# A nanobody against the helical face of an acyl carrier protein

The surface covered by the nanobody was a largely helical face of an acyl carrier protein from Sphingomonadales, where exposed hydrophobic side chains lay among charged and polar ones. Every effect on binding reported here came from computation rather than experiment, as did every structure.

The target had the sequence: MPVVTIEQLGEIVRDVFDDEVAEITEETTARDVEGWDSLNHIRFMVTVEQRFNVRFTSREVESLHNVGDLLKALNSKSPS

The starting nanobody had the sequence: QVQLVESGGGSVQAGGSLRLSCAASGSISDNFIWGWFRQAPGKEREGVAALHEGRGLPYYANSVKGRFTVSLDNAKNTVYLQMNSLKPEDTALYYCAARRIRLTGSTVTPLELYWGQGTQVTVSA

Predicted starting complex, target first:
């Protein structure tokens, strides 16, 4: 049973980027979100780490290409 | 207040390397996100690399992954961008940026954003 949902990630994206993204899907990338720059990317990732009490390595972060990758990585780390 | 001064730009042949430095002074804390941006003539400014010291979470634009490395020397309050295997399309004015943040529980609040004045990088074919 997944602990983290795409709805939760969508809430964080909208909060960090102040963007009215109509739909967040597992295929959503940084290019799809207005205002997603390098600084906000880091702020987003720190927010995710804080919200779900997880830590990512540099290798893990470099492997993330879309929201689906992030969701999968989070659910592999979350206690269940 | 934070002041950012970039250095290390210049002209280099394709395939070459440069190391940019960004020296920070003023009210420095451990709650900054450091970033490198670039703007080529006729293009929008784009984020190239970023780093949060405390989390060790780097960001790299896809066009520079594997070629550029961002790092921080806390003792000198200096952020570096090591640029290897340079290409003509890397030609741009490179800017250092620092975003102060505040952590409150699970909330990461963006505060002041500081910019340097830029350093030119020119890569010839």
């Amino acid at each position: 049973m997944p602990v983290v949902t795409i709805e939760q990630l969508g809430e964080i994206v909208r909060d960090v980027f102040d963007d009215e993204v109509a739909e967040i899907t597992e295929e959503t990338t940084a290019r799809d979100v207005e205002g997603w720059d390098s600084l906000n990317h880091i702020r987003f990732m720190v927010t995710v780490e804080q919200r779900f009490n997880v830590r990512f390595t540099s290798r893990e972060v470099e492997s993330l290409h879309n929201v689906g990758d992030l969701l999968k990585a989070l659910n592999s780390k979350s206690p269940s | 207040q934070v002041q950012l001064v970039e250095s290390g730009g210049g002209s280099v042949q394709a395939g070459g390397s440069l190391r940019l430095s960004c020296a920070a002074s003023g009210s420095i804390s451990d709650n900054f996100i450091w970033g490198w941006f670039r703007q080529a003539p006729g293009k929008e400014r784009e984020g190239v690399a970023a780093l949060h010291e405390g989390r060790g979470l780097p960001y790299y634009a896809n066009s520079v992954k594997g070629r550029f490395t961002v790092s921080l020397d806390n003792a000198k309050n200096t952020v570096y961008l090591q640029m290897n295997s340079l290409k003509p399309e890397d030609t741009a004015l490179y800017y250092c940026a620092a975003r102060r943040i505040r952590l409150t529980g699970s909330t990461v609040t963006p505060l002041e954003l500081y910019w340097g004045q830029g350093t030119q990088v020119t890569v010839s074919a």

Residues were numbered sequentially along each chain, without an antibody numbering scheme. In the starting model, binder I33 in CDR1 lay against target L39, I42 and R43. CDR2 reached from target S38 to S58, and CDR3 followed the helix from target R43 to R51. Each design carried one or two swaps in the binder and was compared with the template, meaning the best design up to that point.

## CDR2 and the helix flank

Following H52->F + R55->S, the target was predicted to be bound better than by the starting nanobody. Binder F52 covered target I42 and V46 as the histidine had, but with a wholly nonpolar ring, and binder A50 gained contact with I42. The binder's arginine at 55 had formed a salt bridge with target E49 and a hydrogen bond to Q50, while lying close to the target's own R55. Serine gave up those bonds and only grazed the surface. Relief of charge repulsion or better hydrophobic packing could have explained the gain, but the swaps were not separated. This design became the template.

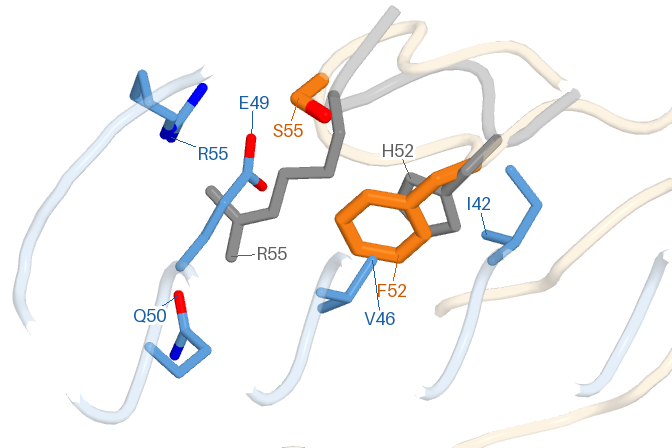
H52->F + R55->S near target I42, V46, E49, Q50 and R55, with old side chains in gray, new ones in orange and target residues in blue. In every panel, a dashed line is a polar contact in that particular model; some don't hold up in repeat predictions, and the text doesn't count them.

P58->M + G105->S gave no appreciable change in predicted binding. Binder P58 had rested against target S58, and methionine made a backbone hydrogen bond there instead. In CDR3, the backbone bond to target Q50 passed from binder position 105 to T104. Binder L57 lost contact with target M45, and binder S106 with target R51. Gains and losses may have cancelled, and the template was retained.

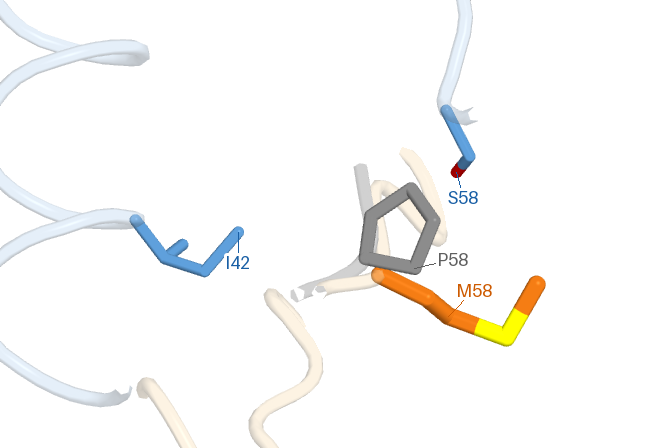
P58->M beside target I42 and S58.

P58->T alone made the nanobody bind better in the prediction. Threonine formed a backbone hydrogen bond to target S58 and added a side-chain bond, which proline and methionine could not offer. Binder L57 moved from target M45 toward I42, framework F37 reached target D37, and binder V108 lost its backbone bond to target R43. A small hydroxyl-bearing residue appeared well matched to the serine opposite, and T58 entered the template.

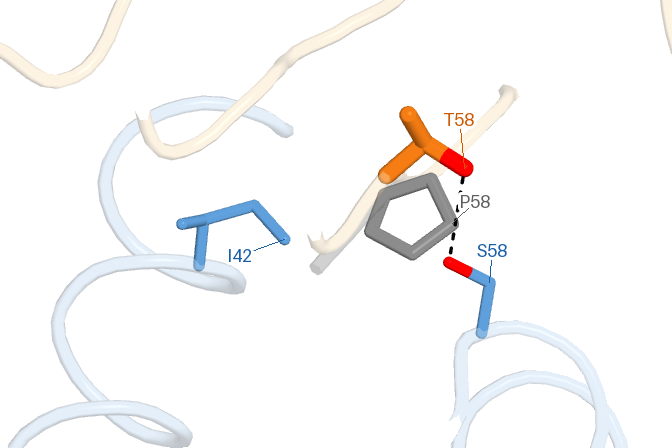
P58->T beside target I42 and S58.

F52->R was predicted to have little effect on affinity. Arginine lay against target V46 just as phenylalanine had, presumably through the aliphatic part of its side chain. An aromatic ring therefore seemed dispensable for this contact. The template kept F52.

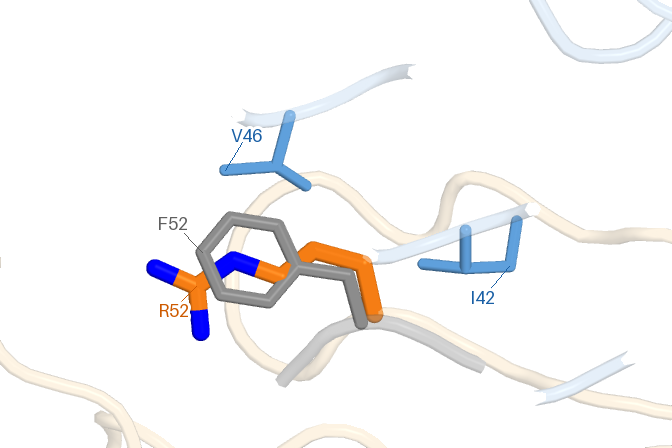
F52->R near target I42 and V46.

## Contacts along the helix

Following Y59->Q + V108->T, the target was expected to be bound far worse than by the template, and no reliable pose emerged. Binder Y59 had covered target S38, H41 and I42, while V108 in CDR3 had lain on target V46, T47 and Q50. Glutamine removed a broad ring, and threonine put a hydroxyl in place of a methyl group. Loss of nonpolar surface was a plausible cause, although neither swap could be blamed individually. Both were discarded.

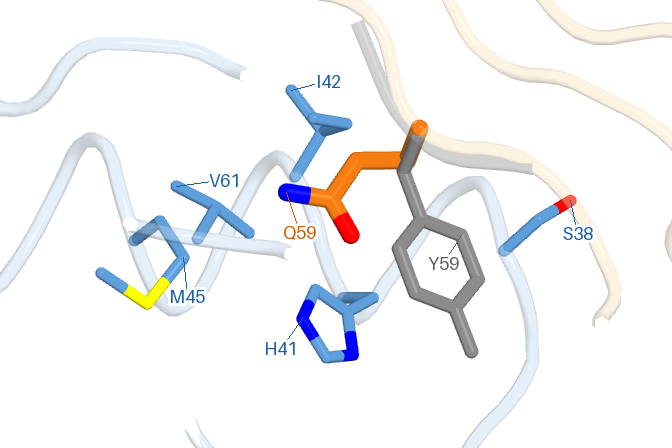
Y59->Q, laid onto the template's pose, with target S38, H41, I42, M45 and V61.

L103->R + L113->V yielded a worse predicted binder and was set aside. In CDR3, arginine kept the leucine's contact with target Q50, and position 113 remained only marginally in touch with target L39. These contacts did not explain the decline.

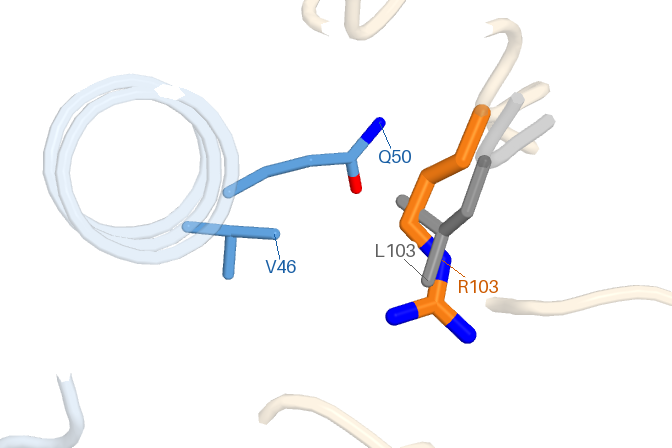
L103->R near target V46 and Q50.

With L103->M, the modelled nanobody bound no differently from the template. The flexible methionine kept the contact with target Q50 and also reached V46. Binder F52 and V108 already covered that valine, which may have left little to gain, and the template kept its leucine.

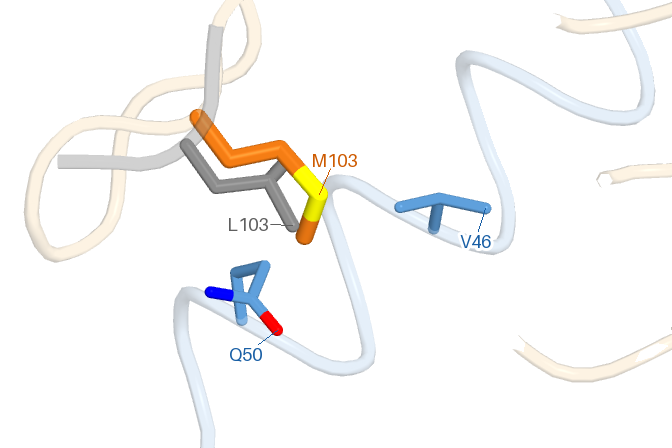
L103->M near target V46 and Q50.

R99->Q + P110->K brought a predicted gain in affinity. Binder R99 in CDR3 had touched target L39 while holding a positive charge near target R43. Glutamine preserved the contact and removed the charge. Lysine at 110, however, lay against R43 as proline had and introduced a like charge of its own. Neutralizing position 99 was the easier explanation chemically, but it was never tested alone. Both swaps were carried into the template.

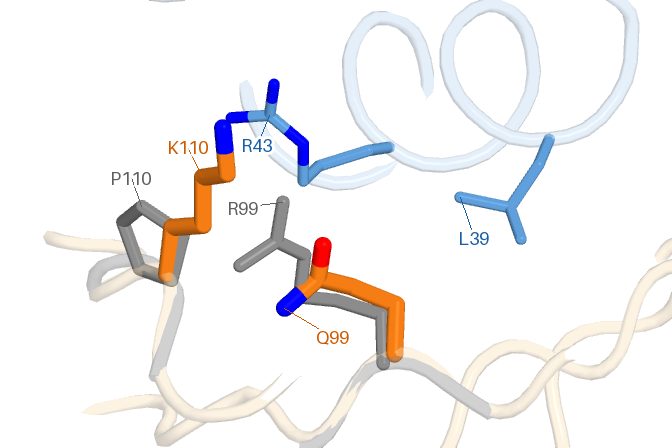
R99->Q + P110->K beside target L39 and R43.

## The CDR1 and CDR2 footprint

Following L57->Y, predicted binding was far worse than that of the template. Binder L57 had fitted among target I42, T57, S58 and V61. Tyrosine kept V61 but otherwise lay against M45, V46, E49 and F56, with a hydrogen bond to E49. Binder F52 regained target I42, whereas neighboring T58 lost both its backbone and side-chain bonds to target S58. The larger ring apparently displaced the loop at a cost that its new contacts did not repay, and leucine was retained.

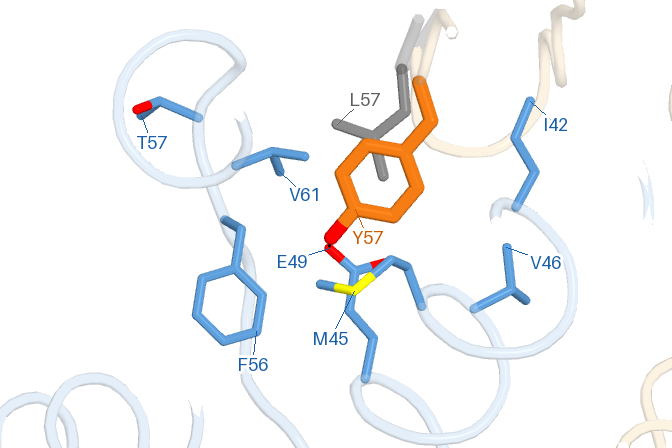
L57->Y among target I42, M45, V46, E49, F56, T57 and V61.

I33->A produced a far worse predicted binder, for which no dependable pose was found. The isoleucine in CDR1 had spanned target L39, I42 and R43, and a methyl group could hardly fill the same space. Because this swap stood alone, it pointed to I33 as a hydrophobic anchor, and the template kept it.

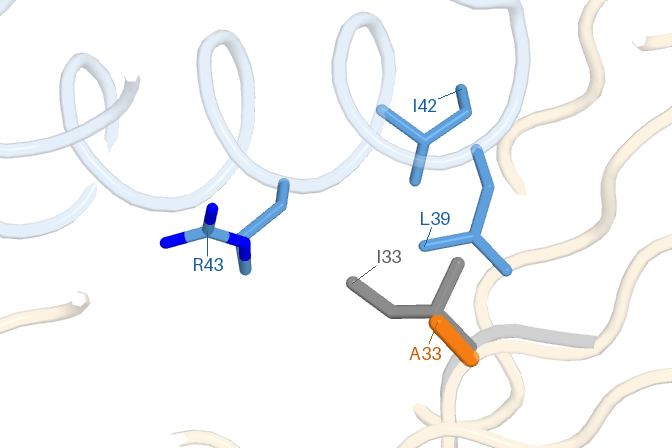
I33->A, laid onto the template's pose, with target L39, I42 and R43.

F52->L + L57->I made the nanobody bind worse in the model. Binder L52 still touched target V46. Isoleucine at 57 kept target I42 and V61 but exchanged T57 and S58 for M45 and E49, a drift resembling that of tyrosine. Binder L103 also lost target Q50. Side-chain shape at 57 may thus have mattered as well as hydrophobicity, although F52->L could have contributed. Neither swap was kept.

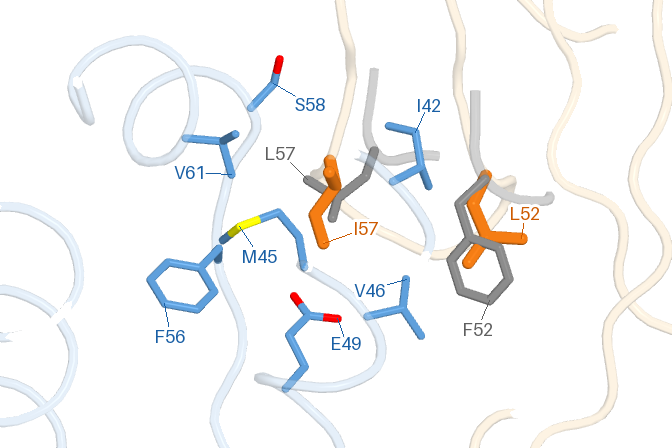
F52->L + L57->I among target I42, M45, V46, E49, F56, S58 and V61.

A50->N + T58->Y led to a predicted loss of affinity. Asparagine at the start of CDR2 formed a hydrogen bond to target S38 but gave up the alanine's contact with I42. Tyrosine rested on target S58 and kept the backbone bond, though not the side-chain one. Binder S55 gained a bond to target E49, while binder L57 left target T57 and S58, and binder F37 left target D37. The new polar contacts apparently failed to offset the disturbed fit, and the template was unchanged.

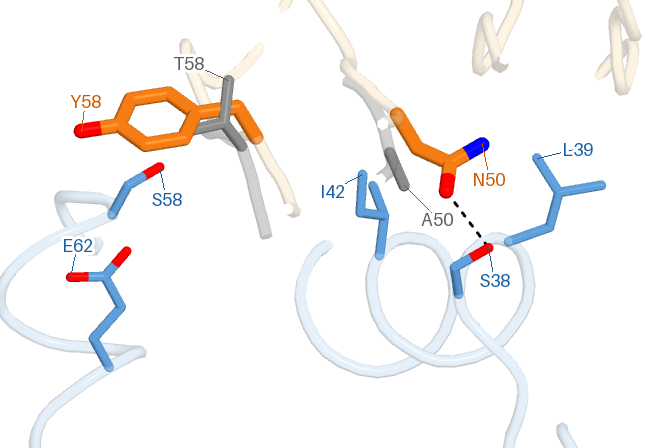
A50->N + T58->Y near target S38, L39, I42, S58 and E62.

Following I28->V + D30->E, the target was expected to be bound about as well as by the template. Neither CDR1 position made a persistent contact before or after these conservative swaps, which was consistent with the outcome. They were not adopted.

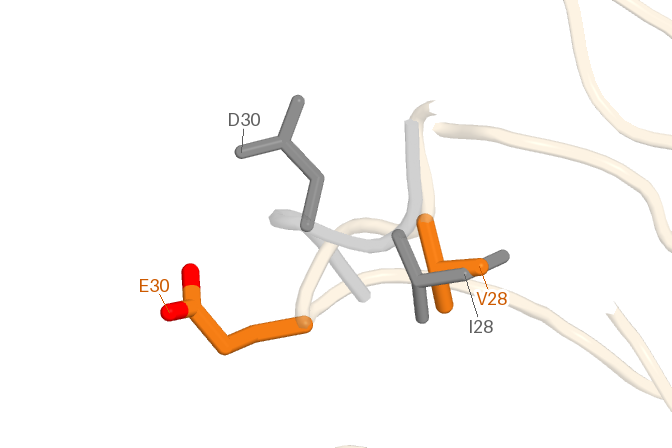
I28->V + D30->E, with no target residue close enough to be drawn.

## The loops facing target S58, Q50 and R43

T58->V + G105->H gave a far worse predicted binder that could not be placed with confidence. Valine resembled threonine in shape but lacked the hydroxyl that had bonded to target S58. Histidine added bulk where binder G105 had brought its backbone up to target Q50. Earlier designs had held a pose without a hydroxyl at 58, which cast some suspicion on the histidine, but the effects were not isolated. Both swaps were dropped.

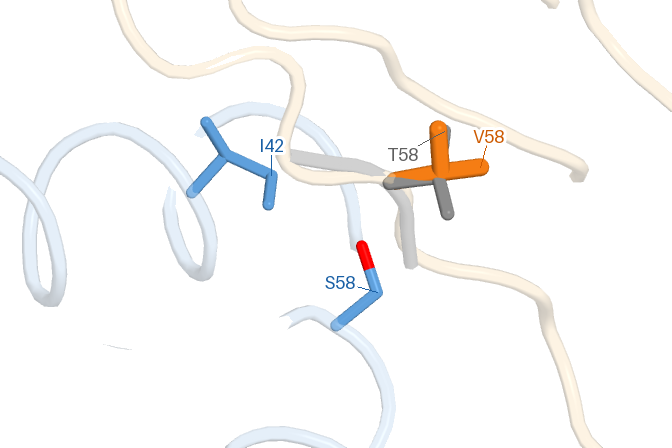
T58->V, laid onto the template's pose, with target I42 and S58.

With F52->L + L57->P, the nanobody was modelled as binding far worse. Binder L52 again touched target V46. Proline abandoned all the partners of L57 for target M45, V46 and E49, and binder F37 lost target D37. Since the milder decline with isoleucine at 57 had also included F52->L, the additional loss was attributable to proline, perhaps through its short ring and constrained backbone. The template was retained.

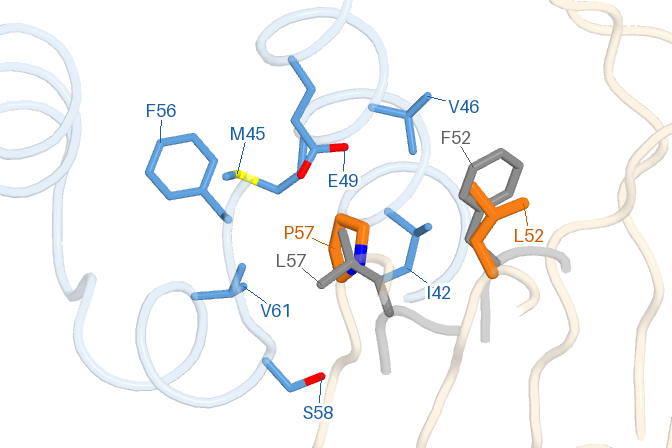
F52->L + L57->P among target I42, M45, V46, E49, F56, S58 and V61.

L103->M + K110->Q left predicted affinity essentially unchanged. Methionine again reached target V46 as well as Q50. Glutamine stayed against target R43 and replaced the like-charge pairing with a hydrogen bond, yet this seemingly favorable exchange brought no evident benefit. Given the earlier neutrality of L103->M, position 110 appeared not to need its charge. Neither swap was adopted.

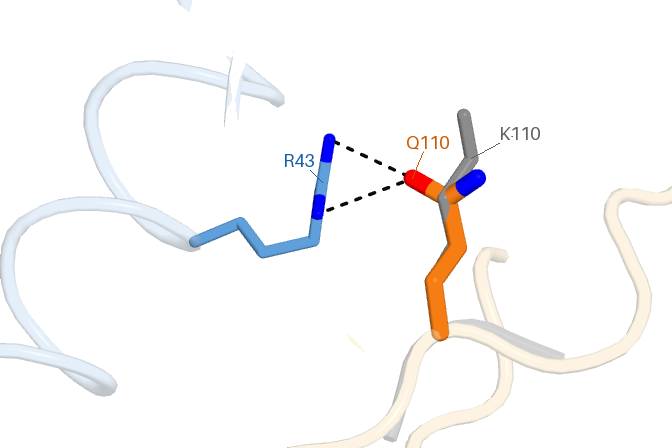
K110->Q beside target R43.

## What the target asked of a binder

The best design overall combined H52->F + R55->S + P58->T + R99->Q + P110->K. It was predicted to bind far better than the starting nanobody, with moderate confidence in the modelled interface.

Its sequence was: QVQLVESGGGSVQAGGSLRLSCAASGSISDNFIWGWFRQAPGKEREGVAALFEGSGLTYYANSVKGRFTVSLDNAKNTVYLQMNSLKPEDTALYYCAAQRIRLTGSTVTKLELYWGQGTQVTVSA

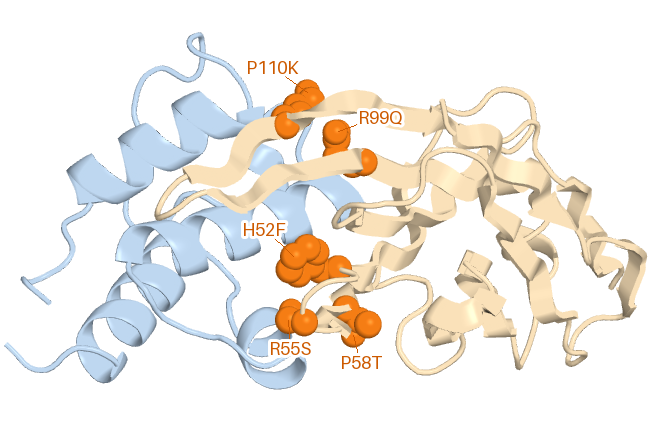
The final complex, with the target in pale blue, the binder in pale orange and the side chains that differ from the start as orange spheres.

The predictions favored nonpolar cover over target L39, I42, V46 and V61, with hydrogen bonds at the margins. The clearest requirements in the binder, each supported by a single swap, were a substantial hydrophobic residue such as isoleucine at 33, leucine at 57, and threonine at 58 opposite target S58. Evidence from paired swaps supported keeping a small residue at 50, an aromatic at 59, glycine at 105 and a nonpolar residue at 108. It also favored neutral residues at 55 and 99, which faced target arginines.

The models allowed more freedom elsewhere, accepting phenylalanine or arginine at 52, leucine or methionine at 103, and lysine or glutamine at 110. They argued against shrinking I33, placing tyrosine or proline at 57, making both 59 and 108 more polar, and pursuing new hydrogen bonds at the expense of the fit of CDR2 against target I42 and S58.